# Swaps in a nanobody directed at ThiS

The target was the thiamine biosynthesis protein ThiS from Actinomycetota.

Target sequence: MTNVVQSVGKSLSVPTVTVKLPAAFHVLTGGRRQLPGEGENIRDVLVDVDRECPGVLDRLMDQEGSVKRYVNVYRNDNDIRGLDGLETKVENQDVIWIVPAVAGGSGTARIEESR

Starting nanobody, numbered sequentially along the chain: EVQLVESGGGVVQPGGSLRLSCAASGSIFGIDEMAWYRQAPGKQRELVALIEGDGEKMSADSVKGRFTISRVNAKDTVYLQMNSLRPEDTALYYCYMDIEKRDGPGMYWGQGTLVTVSS

The predicted pose of the binder on its target:
Amino acid sequence: MTNVVQSVGKSLSVPTVTVKLPAAFHVLTGGRRQLPGEGENIRDVLVDVDRECPGVLDRLMDQEGSVKRYVNVYRNDNDIRGLDGLETKVENQDVIWIVPAVAGGSGTARIEESR
Amino acid sequence: EVQLVESGGGVVQPGGSLRLSCAASGSIFGIDEMAWYRQAPGKQRELVALIEGDGEKMSADSVKGRFTISRVNAKDTVYLQMNSLRPEDTALYYCYMDIEKRDGPGMYWGQGTLVTVSS
């Protein structure tokens, strides 16, 4: 009884989600392809992940605090650009996918061998 | 050197089905993530579906329930079964793979296979 109800509406137990990262991040994560993250929205989750693996946030966001053009972020099966972006709220056990994107779709110069 | 070759595109009527395949060839030490992206005229390339080396997968909401991604690791091949096709699925479909080579991992894209859905 007491263990279940500590307080109503408090974020003492913020959502815990799984963040899936492209292999390009493995140097920052010690080779892990996924990490747990805590937060009420995508931004807070990514900040939490960066605390464990410094440098992740810098690879994901530009100086204006927006997601960089060469990645996209999905909450479960939905692109967050169709939701509230980085302010998209998450729920416990959500999966956040960080996936490659090609801005403008052309990438023609070195399309076969992206580094 | 590594090459990705897509196949299976074509012209199909609405409601029809197609199966795309993409095989990687070359000096490959392993393949982590495989995926399909698509690009319609005038639009940005967008994720359609992805599948990890352990078989975990995700499909974008716009194709969920209609498209199924799968992979055969022994063949270094990814597939996309596309059912209940609609005109808005018309696009150039690209396979993507995160491939480990001798000099490290890299992101590889195919040249694309065209899917046209029209009556």
């Amino acid at each position: 009884m007491t263990n279940v109800v500590q307080s109503v509406g408090k974020s003492l137990s913020v959502p815990t989600v799984t963040v899936k990262l492209p292999a390009a991040f493995h140097v920052l994560t010690g080779g892990r392809r996924q990490l747990p993250g805590e937060g009420e929205n995508i931004r807070d989750v990514l900040v939490d992940v960066d605390r464990e693996c410094p440098g992740v946030l810098d690879r994901l966001m530009d100086q204006e605090g927006s997601v960089k053009r060469y990645v996209n972020v999905y909450r479960n099966d939905n692109d967050i650009r169709g939701l509230d972006g980085l302010e998209t709220k998450v729920e416990n056990q959500d999966v956040i996918w960080i996936v490659p994107a090609v801005a403008g779709g052309s990438g023609t110069a070195r399309i076969e061998e992206s580094r | 050197e590594v090459q990705l070759v897509e196949s299976g595109g074509g012209v199909v009527q609405p409601g029809g089905s197609l199966r795309l395949s993409c095989a990687a060839s070359g000096s490959i030490f392993g393949i982590d993530e495989m995926a399909w992206y698509r690009q319609a005229p005038g639009k940005q390339r967008e994720l359609v579906a992805l599948i990890e080396g352990d078989g975990e997968k995700m499909s974008a909401d716009s194709v969920k329930g209609r498209f199924t991604i799968s992979r055969v690791n022994a063949k270094d091949t990814v597939y996309l079964q596309m059912n209940s096709l609609r005109p808005e699925d018309t696009a150039l479909y690209y396979c993507y793979m995160d491939i480990e080579k001798r000099d490290g991992p890299g992101m590889y894209w195919g040249q694309g296979t065209l899917v046209t859905v029209s009556s």

No measurements entered this account; all structures and outcomes were predicted.

## Trial 1: M107S

The swap M107S was made in the binder's CDR3, and the predicted outcome for binding was a decline. The methionine had only grazed target P100 and E113, and serine made no lasting contact. The binder shifted, and its E52 lost both a salt bridge to target K20 and packing against target W97. The cost may therefore have arisen away from the swap itself.

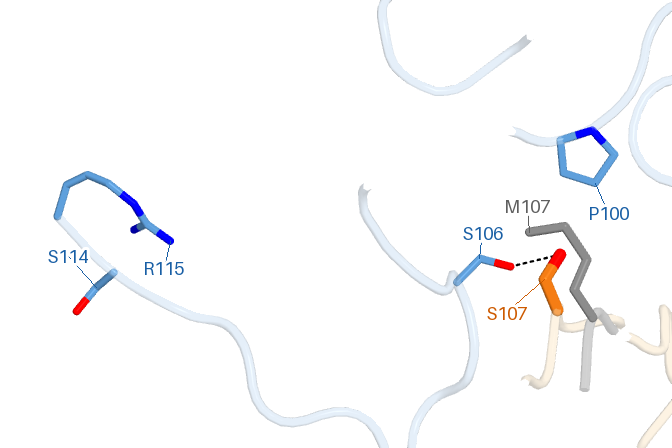
Binder swap M107S near target P100, S106, S114 and R115, with the old side chain gray, the new one orange and target residues blue. Dashes in these pictures mark polar contacts in a single prediction; the discussion ignores those that don't recur across predictions.

## Trial 2: E33F

The E33F variant, altered in CDR1, was predicted to bind better and became the best design so far. Glutamate had made only glancing contact with target R33 and P100. Phenylalanine packed against P100, and the binder repositioned so that its P105 met target A23. An aromatic ring probably suited the nonpolar proline surface better than a carboxylate, which is costly to shield from water.

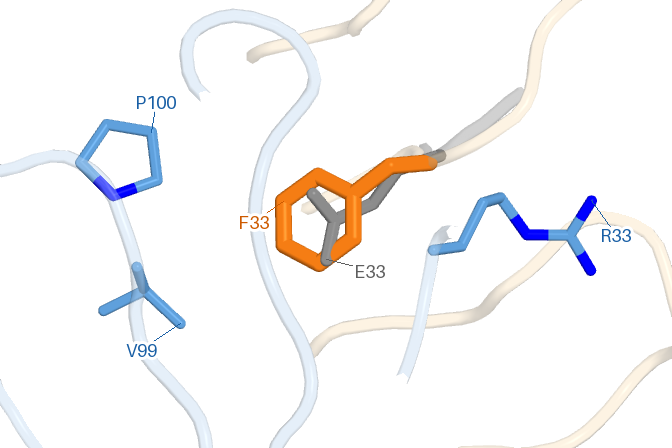
Binder swap E33F with target R33, V99 and P100.

## Trial 3: L50Y, S59P and D98E

Together, L50Y and S59P in CDR2 and D98E in CDR3 made the binder far inferior in predicted binding to the best design so far. No reliable complex emerged. Binder L50 had rested on target W97, S59 had brushed target D77, and D98 had hydrogen-bonded to the backbone of target A23. Added bulk, a constrained backbone or a longer acid could each have been responsible.

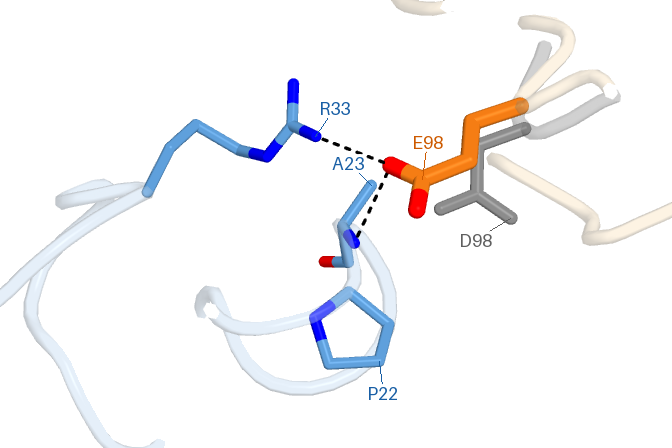
Binder swap D98E with target P22, A23 and R33.

## Trial 4: Y96V

Against the best design so far, the CDR3 variant Y96V was predicted to be the weaker binder. Tyrosine had packed on target P100, whereas valine had no consistent partner. Binder M107 moved onto P100 as the complex rearranged, but this apparently did not compensate. Valine was probably too short to cover the proline as a ring could.

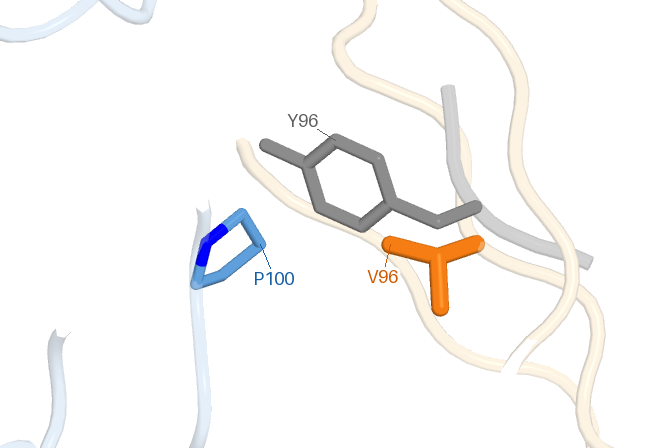
Binder swap Y96V with target P100.

## Trial 5: D32Y and E56V

With D32Y in CDR1 and E56V in CDR2, the binder was predicted to bind about as well as the best design so far, which was retained. Aspartate 32 had scarcely reached target H26 and R33, while tyrosine hydrogen-bonded to H26 and packed on target A23 and R33. Valine 56, however, gave up the glutamate's salt bridge to target K20 and most of its contact with target W97. A gain and a loss may have cancelled.

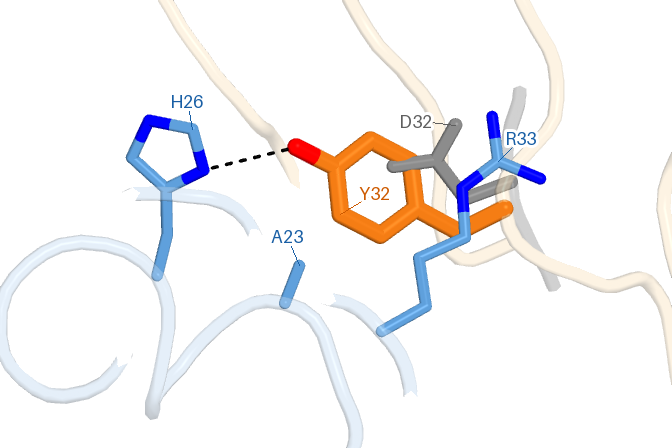
Binder swap D32Y with target A23, H26 and R33.

## Trial 6: D32Y, E56Q and M58L

Combining D32Y with the CDR2 swaps E56Q and M58L impaired predicted binding. Binder Y32 again engaged target A23, H26 and R33, now with P22, and Q56 replaced the salt bridge to target K20 with a hydrogen bond. Binder M58 had spanned target Y74, D77 and W97, but leucine missed D77. Binder D61 also lost its backbone hydrogen bond to D77. Since D32Y was shared with trial 5, suspicion fell on the CDR2 swaps, though neither was isolated.

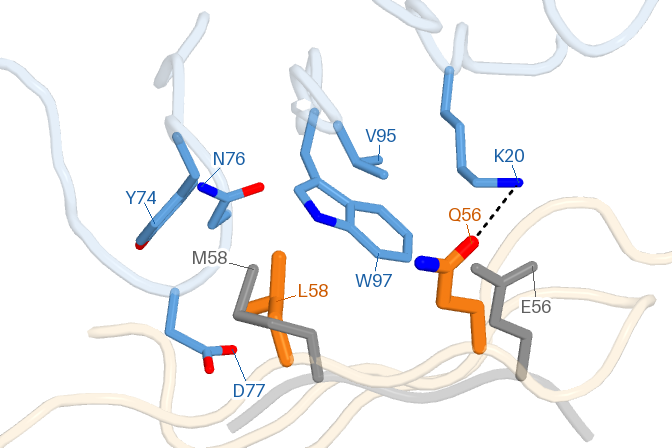
Binder swaps M58L and E56Q with target K20, Y74, N76, D77, V95 and W97.

## Trial 7: E52T, M58L and P105V

The swaps E52T and M58L were made in CDR2, with P105V in CDR3, and the computed outcome was a decline in binding. Threonine 52 stayed against target W97 but could not reproduce the glutamate's salt bridge to target K20. Binder L58 kept the methionine's partners this time, and V105 touched target A23 as proline had. The missing charge pair was a plausible cause, although a new one between binder E100 and target R33 complicated that reading.

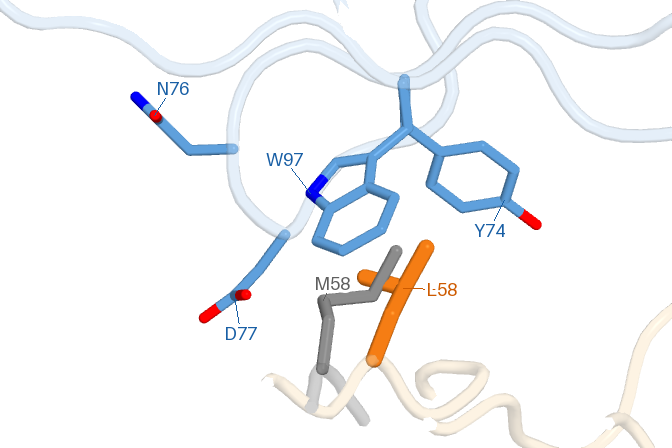
Binder swap M58L with target Y74, N76, D77 and W97.

## Trial 8: E56V and Y96K

The variant with E56V and Y96K was predicted to bind far worse and was dropped. It could not be placed dependably on the target. Binder E56 had paired with target K20, and Y96 had covered target P100. Because E56V had been tolerated alongside D32Y, the likelier culprit was lysine, which put a flexible, charged chain where a ring had met a nonpolar surface.

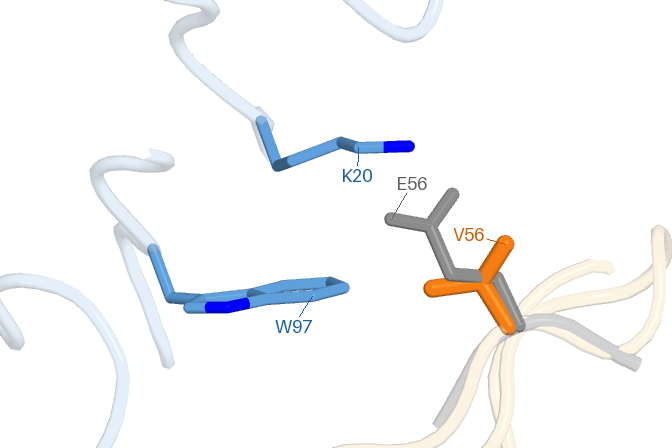
Binder swap E56V near target K20 and W97, with the variant superimposed on the earlier design's pose.

## Trial 9: G106F

In predicted binding, the CDR3 swap G106F left the binder on par with the best design so far, and it was not adopted. Glycine had made no persistent contact, while phenylalanine lay against R110 in a loop near the target's C terminus. That segment may be too mobile or exposed for packing there to add much.

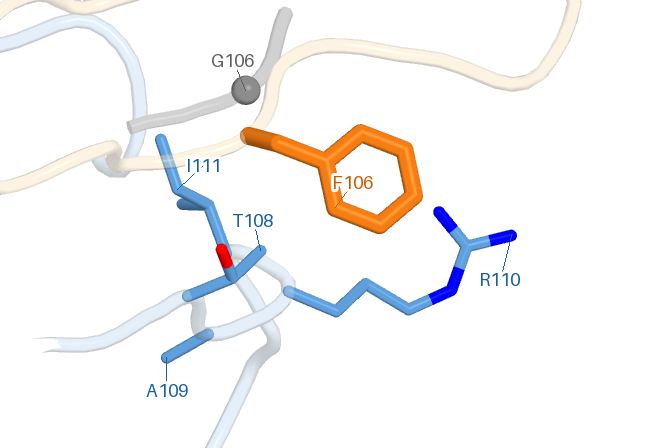
Binder swap G106F with target T108, A109, R110 and I111.

## Trial 10: D98I

Relative to the best design so far, the D98I variant was predicted to be a much weaker binder. The model gave no credible binding arrangement. The binder's aspartate had packed against A23, in a target helix, and hydrogen-bonded to its backbone. Isoleucine has no side-chain acceptor, so this lone swap suggested that the polar contact helped to position CDR3.

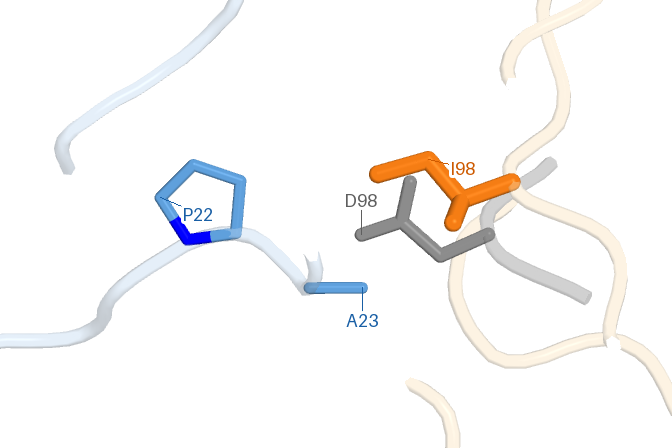
Binder swap D98I with target P22 and A23.

## Trial 11: L50F, Y96W and D98S

The combination of L50F, Y96W and D98S was expected to bind far worse than the best design so far. Its placement was too uncertain to reveal new contacts. The swaps enlarged the binder side chains facing target W97 and P100 and removed the carboxylate at target A23. Trial 10 made the loss of binder D98 a sufficient explanation, leaving the aromatic swaps unjudged.

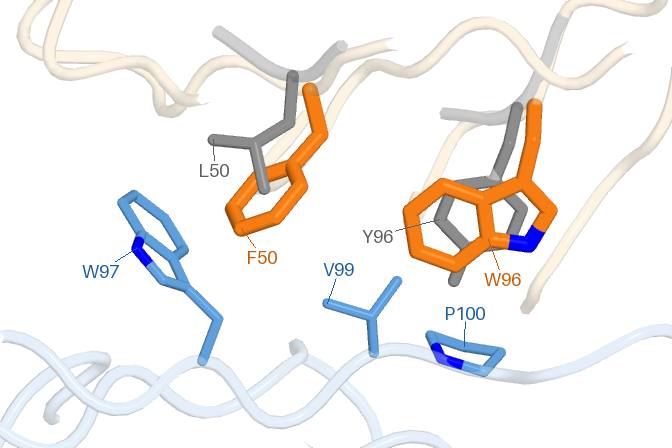
Binder swaps L50F and Y96W with target W97, V99 and P100.

## Trial 12: M58R

The M58R variant was severely impaired in predicted binding. No well-defined complex formed in the model. Although arginine could in principle have paired with target D77, the binder's methionine had also lain against the aromatic strand residues Y74 and W97 of the target. This site probably had little tolerance for a bulky charged group that needs water or well-placed partners.

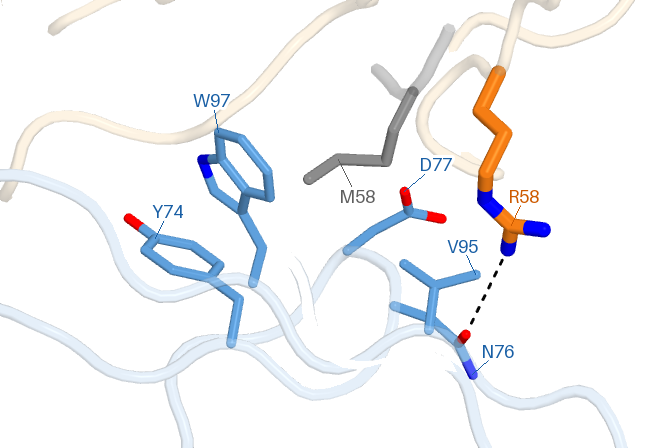
Binder swap M58R with target Y74, N76, D77, V95 and W97.

## Trial 13: D32Y, E52D and E56V

The swaps D32Y, E52D and E56V were made together, and the predicted outcome was an improvement, giving a new best design so far. Binder Y32 packed on target P22, A23 and R33 and hydrogen-bonded to H26. Binder D52 preserved the salt bridge to target K20, while V56 gave up that pairing but packed on target W97. As the binder shifted, its I31 gained a backbone hydrogen bond to target R33, and its F33 reached target P22.

Only E52D separated this variant from that of trial 5, so the shorter acid made the difference in this setting. It may have let the binder settle closer while still pairing with the lysine.

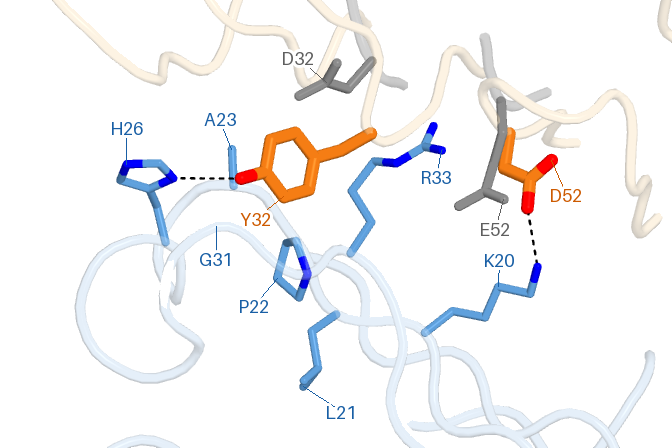
Binder swaps D32Y and E52D with target K20, L21, P22, A23, H26, G31 and R33.

## Trial 14: F33L and M58L

The variant carrying F33L and M58L was predicted to bind much worse and was discarded. Binder F33 had covered target P22, V99 and P100, whereas leucine merely skimmed target W97. Binder L58 again missed target D77. The rearrangement also drew binder Y32 away from target P22 and A23. The ring at position 33 may have supported CDR1 as a whole, although M58L could have contributed.

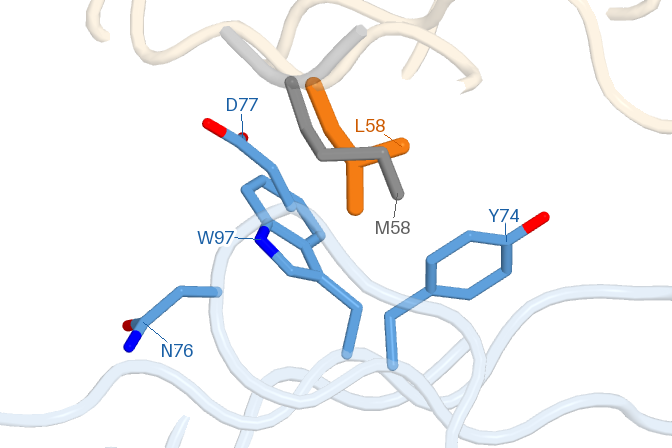
Binder swap M58L with target Y74, N76, D77 and W97.

## Trial 15: D98R

D98R made the binder far inferior to the best design so far in predicted binding. The complex could no longer be modelled with confidence. The binder's aspartate had fitted against target P22 and A23 while hydrogen-bonding to the A23 backbone. Arginine is much longer and donates hydrogen bonds rather than accepting them. Together with the other replacements at this position, the result implied a need for a short acid.

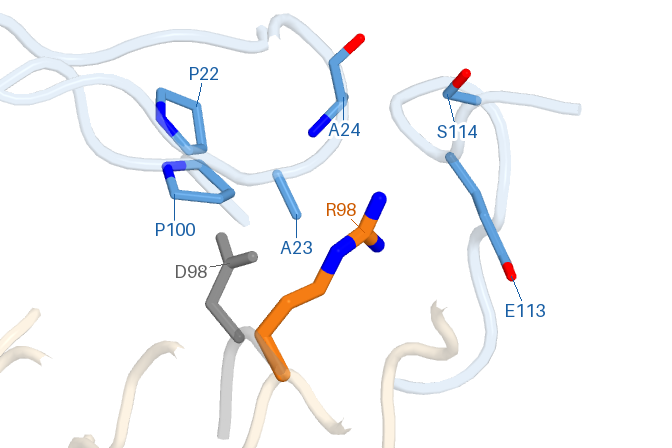
Binder swap D98R with target P22, A23, A24, P100, E113 and S114.

## Trial 16: D52E and D54E

Compared with the best design so far, the CDR2 variant with D52E and D54E was predicted to be much the weaker binder. Glutamate 52 kept the aspartate's salt bridge to target K20 and its packing on target W97, and position 54 lost only a faint contact with target Q34. These contacts did not explain so large a decline, though its direction agreed with the preference for aspartate in trial 13.

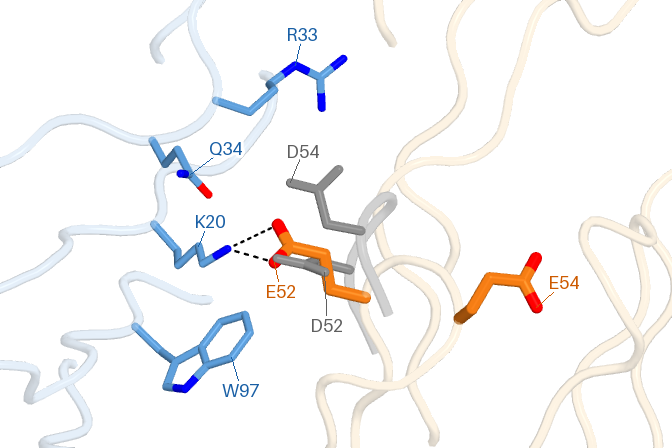
Binder swaps D52E and D54E with target K20, R33, Q34 and W97.

## Trial 17: L50W and G106R

With L50W and G106R, the binder was expected to bind far worse than the best design so far. No trustworthy pose was obtained. Binder L50 had packed on target W97, and G106 had lain just within reach of target A23. Tryptophan may have crowded W97, but arginine also added bulk and charge to CDR3, and the effects could not be separated.

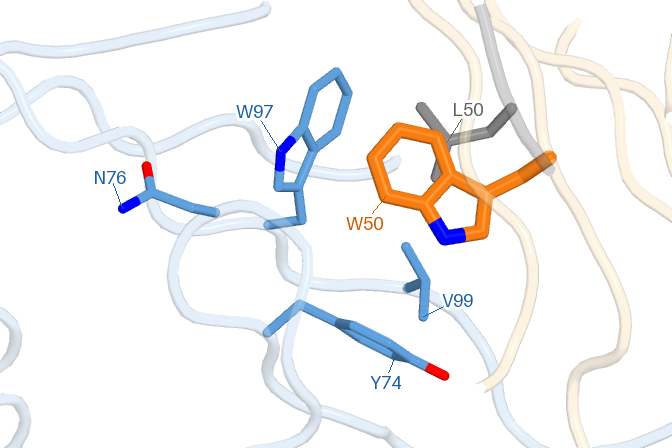
Binder swap L50W with target Y74, N76, W97 and V99.

## Trial 18: Y32H, L50F and D52I

The variant with Y32H, L50F and D52I was greatly impaired in computed binding. Its position on the target remained unresolved. Histidine shortened the binder ring that had reached target H26, phenylalanine enlarged the side chain against target W97, and isoleucine removed the charge that had paired with target K20. Any of these could have undermined the interface.

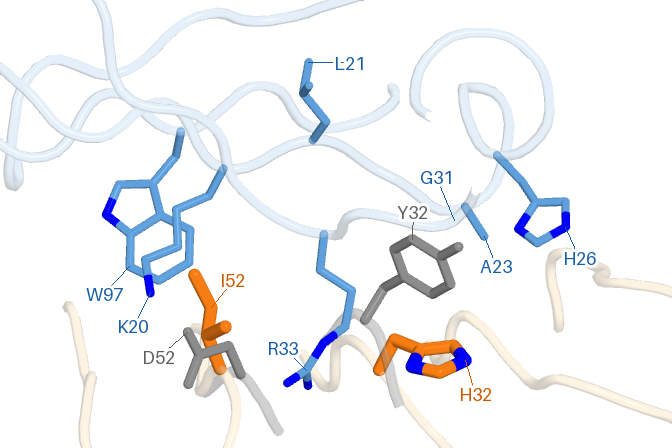
Binder swaps Y32H and D52I near target K20, L21, A23, H26, G31, R33 and W97, with the variant overlaid on the earlier design's pose.

## Trial 19: I31V and Y96W

The swaps I31V in CDR1 and Y96W in CDR3 were made, and predicted binding improved, so both were kept. Binder V31 retained the isoleucine's backbone hydrogen bond to target R33. Where tyrosine 96 had packed on target P100 alone, tryptophan extended across V99, P100 and V102. Binder D52 and V56 also gained packing on target K20, although binder Y37 lost its hydrogen bond to the P100 backbone. The broader ring was the more evident source of the gain, but neither swap was tested alone.

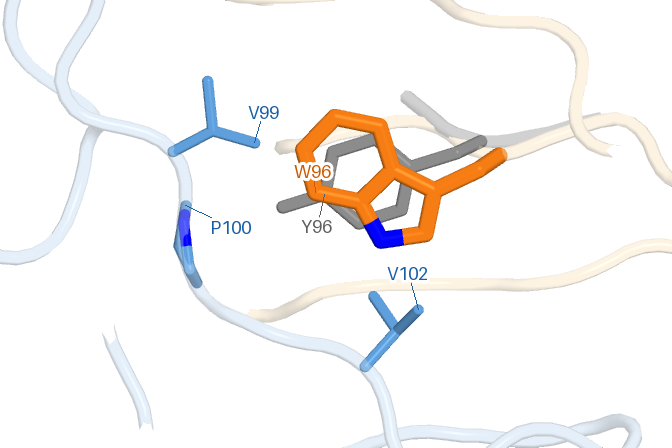
Binder swap Y96W with target V99, P100 and V102.

## What the predictions favored

The best design overall came from trial 19 and carried I31V, D32Y, E33F, E52D, E56V and Y96W. It was predicted to bind far better than the starting nanobody, with a confidently modelled interface.

Final sequence: EVQLVESGGGVVQPGGSLRLSCAASGSIFGVYFMAWYRQAPGKQRELVALIDGDGVKMSADSVKGRFTISRVNAKDTVYLQMNSLRPEDTALYYCWMDIEKRDGPGMYWGQGTLVTVSS

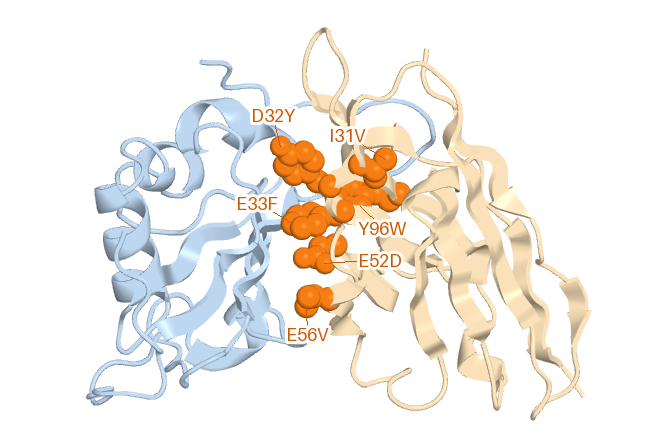
The final complex, with the target pale blue, the binder pale orange and side chains that differ from the start as orange spheres.

The predictions favored aromatic rings at three binder positions. In the final design, F33 lay against target K20, L21, P22 and W97, and W96 covered target V99, P100 and V102. Binder Y32 packed on target P22, A23 and R33 while hydrogen-bonding to H26. Short acids supplied the polar anchors, with binder D98 at the backbone of target A23 and binder D52 paired with target K20. Around target W97, the favored side chains were nonpolar and moderate in size: binder L50, V56 and M58, the last also reaching target Y74 and D77.

The predictions argued most directly against replacing binder D98, putting arginine at 58, or shrinking 96 or 107. Aromatic residues at 50, leucine at 58 and uncharged residues at 52 were also disfavored, though only ever in combination with other swaps. Extra packing on target R110 brought no predicted benefit.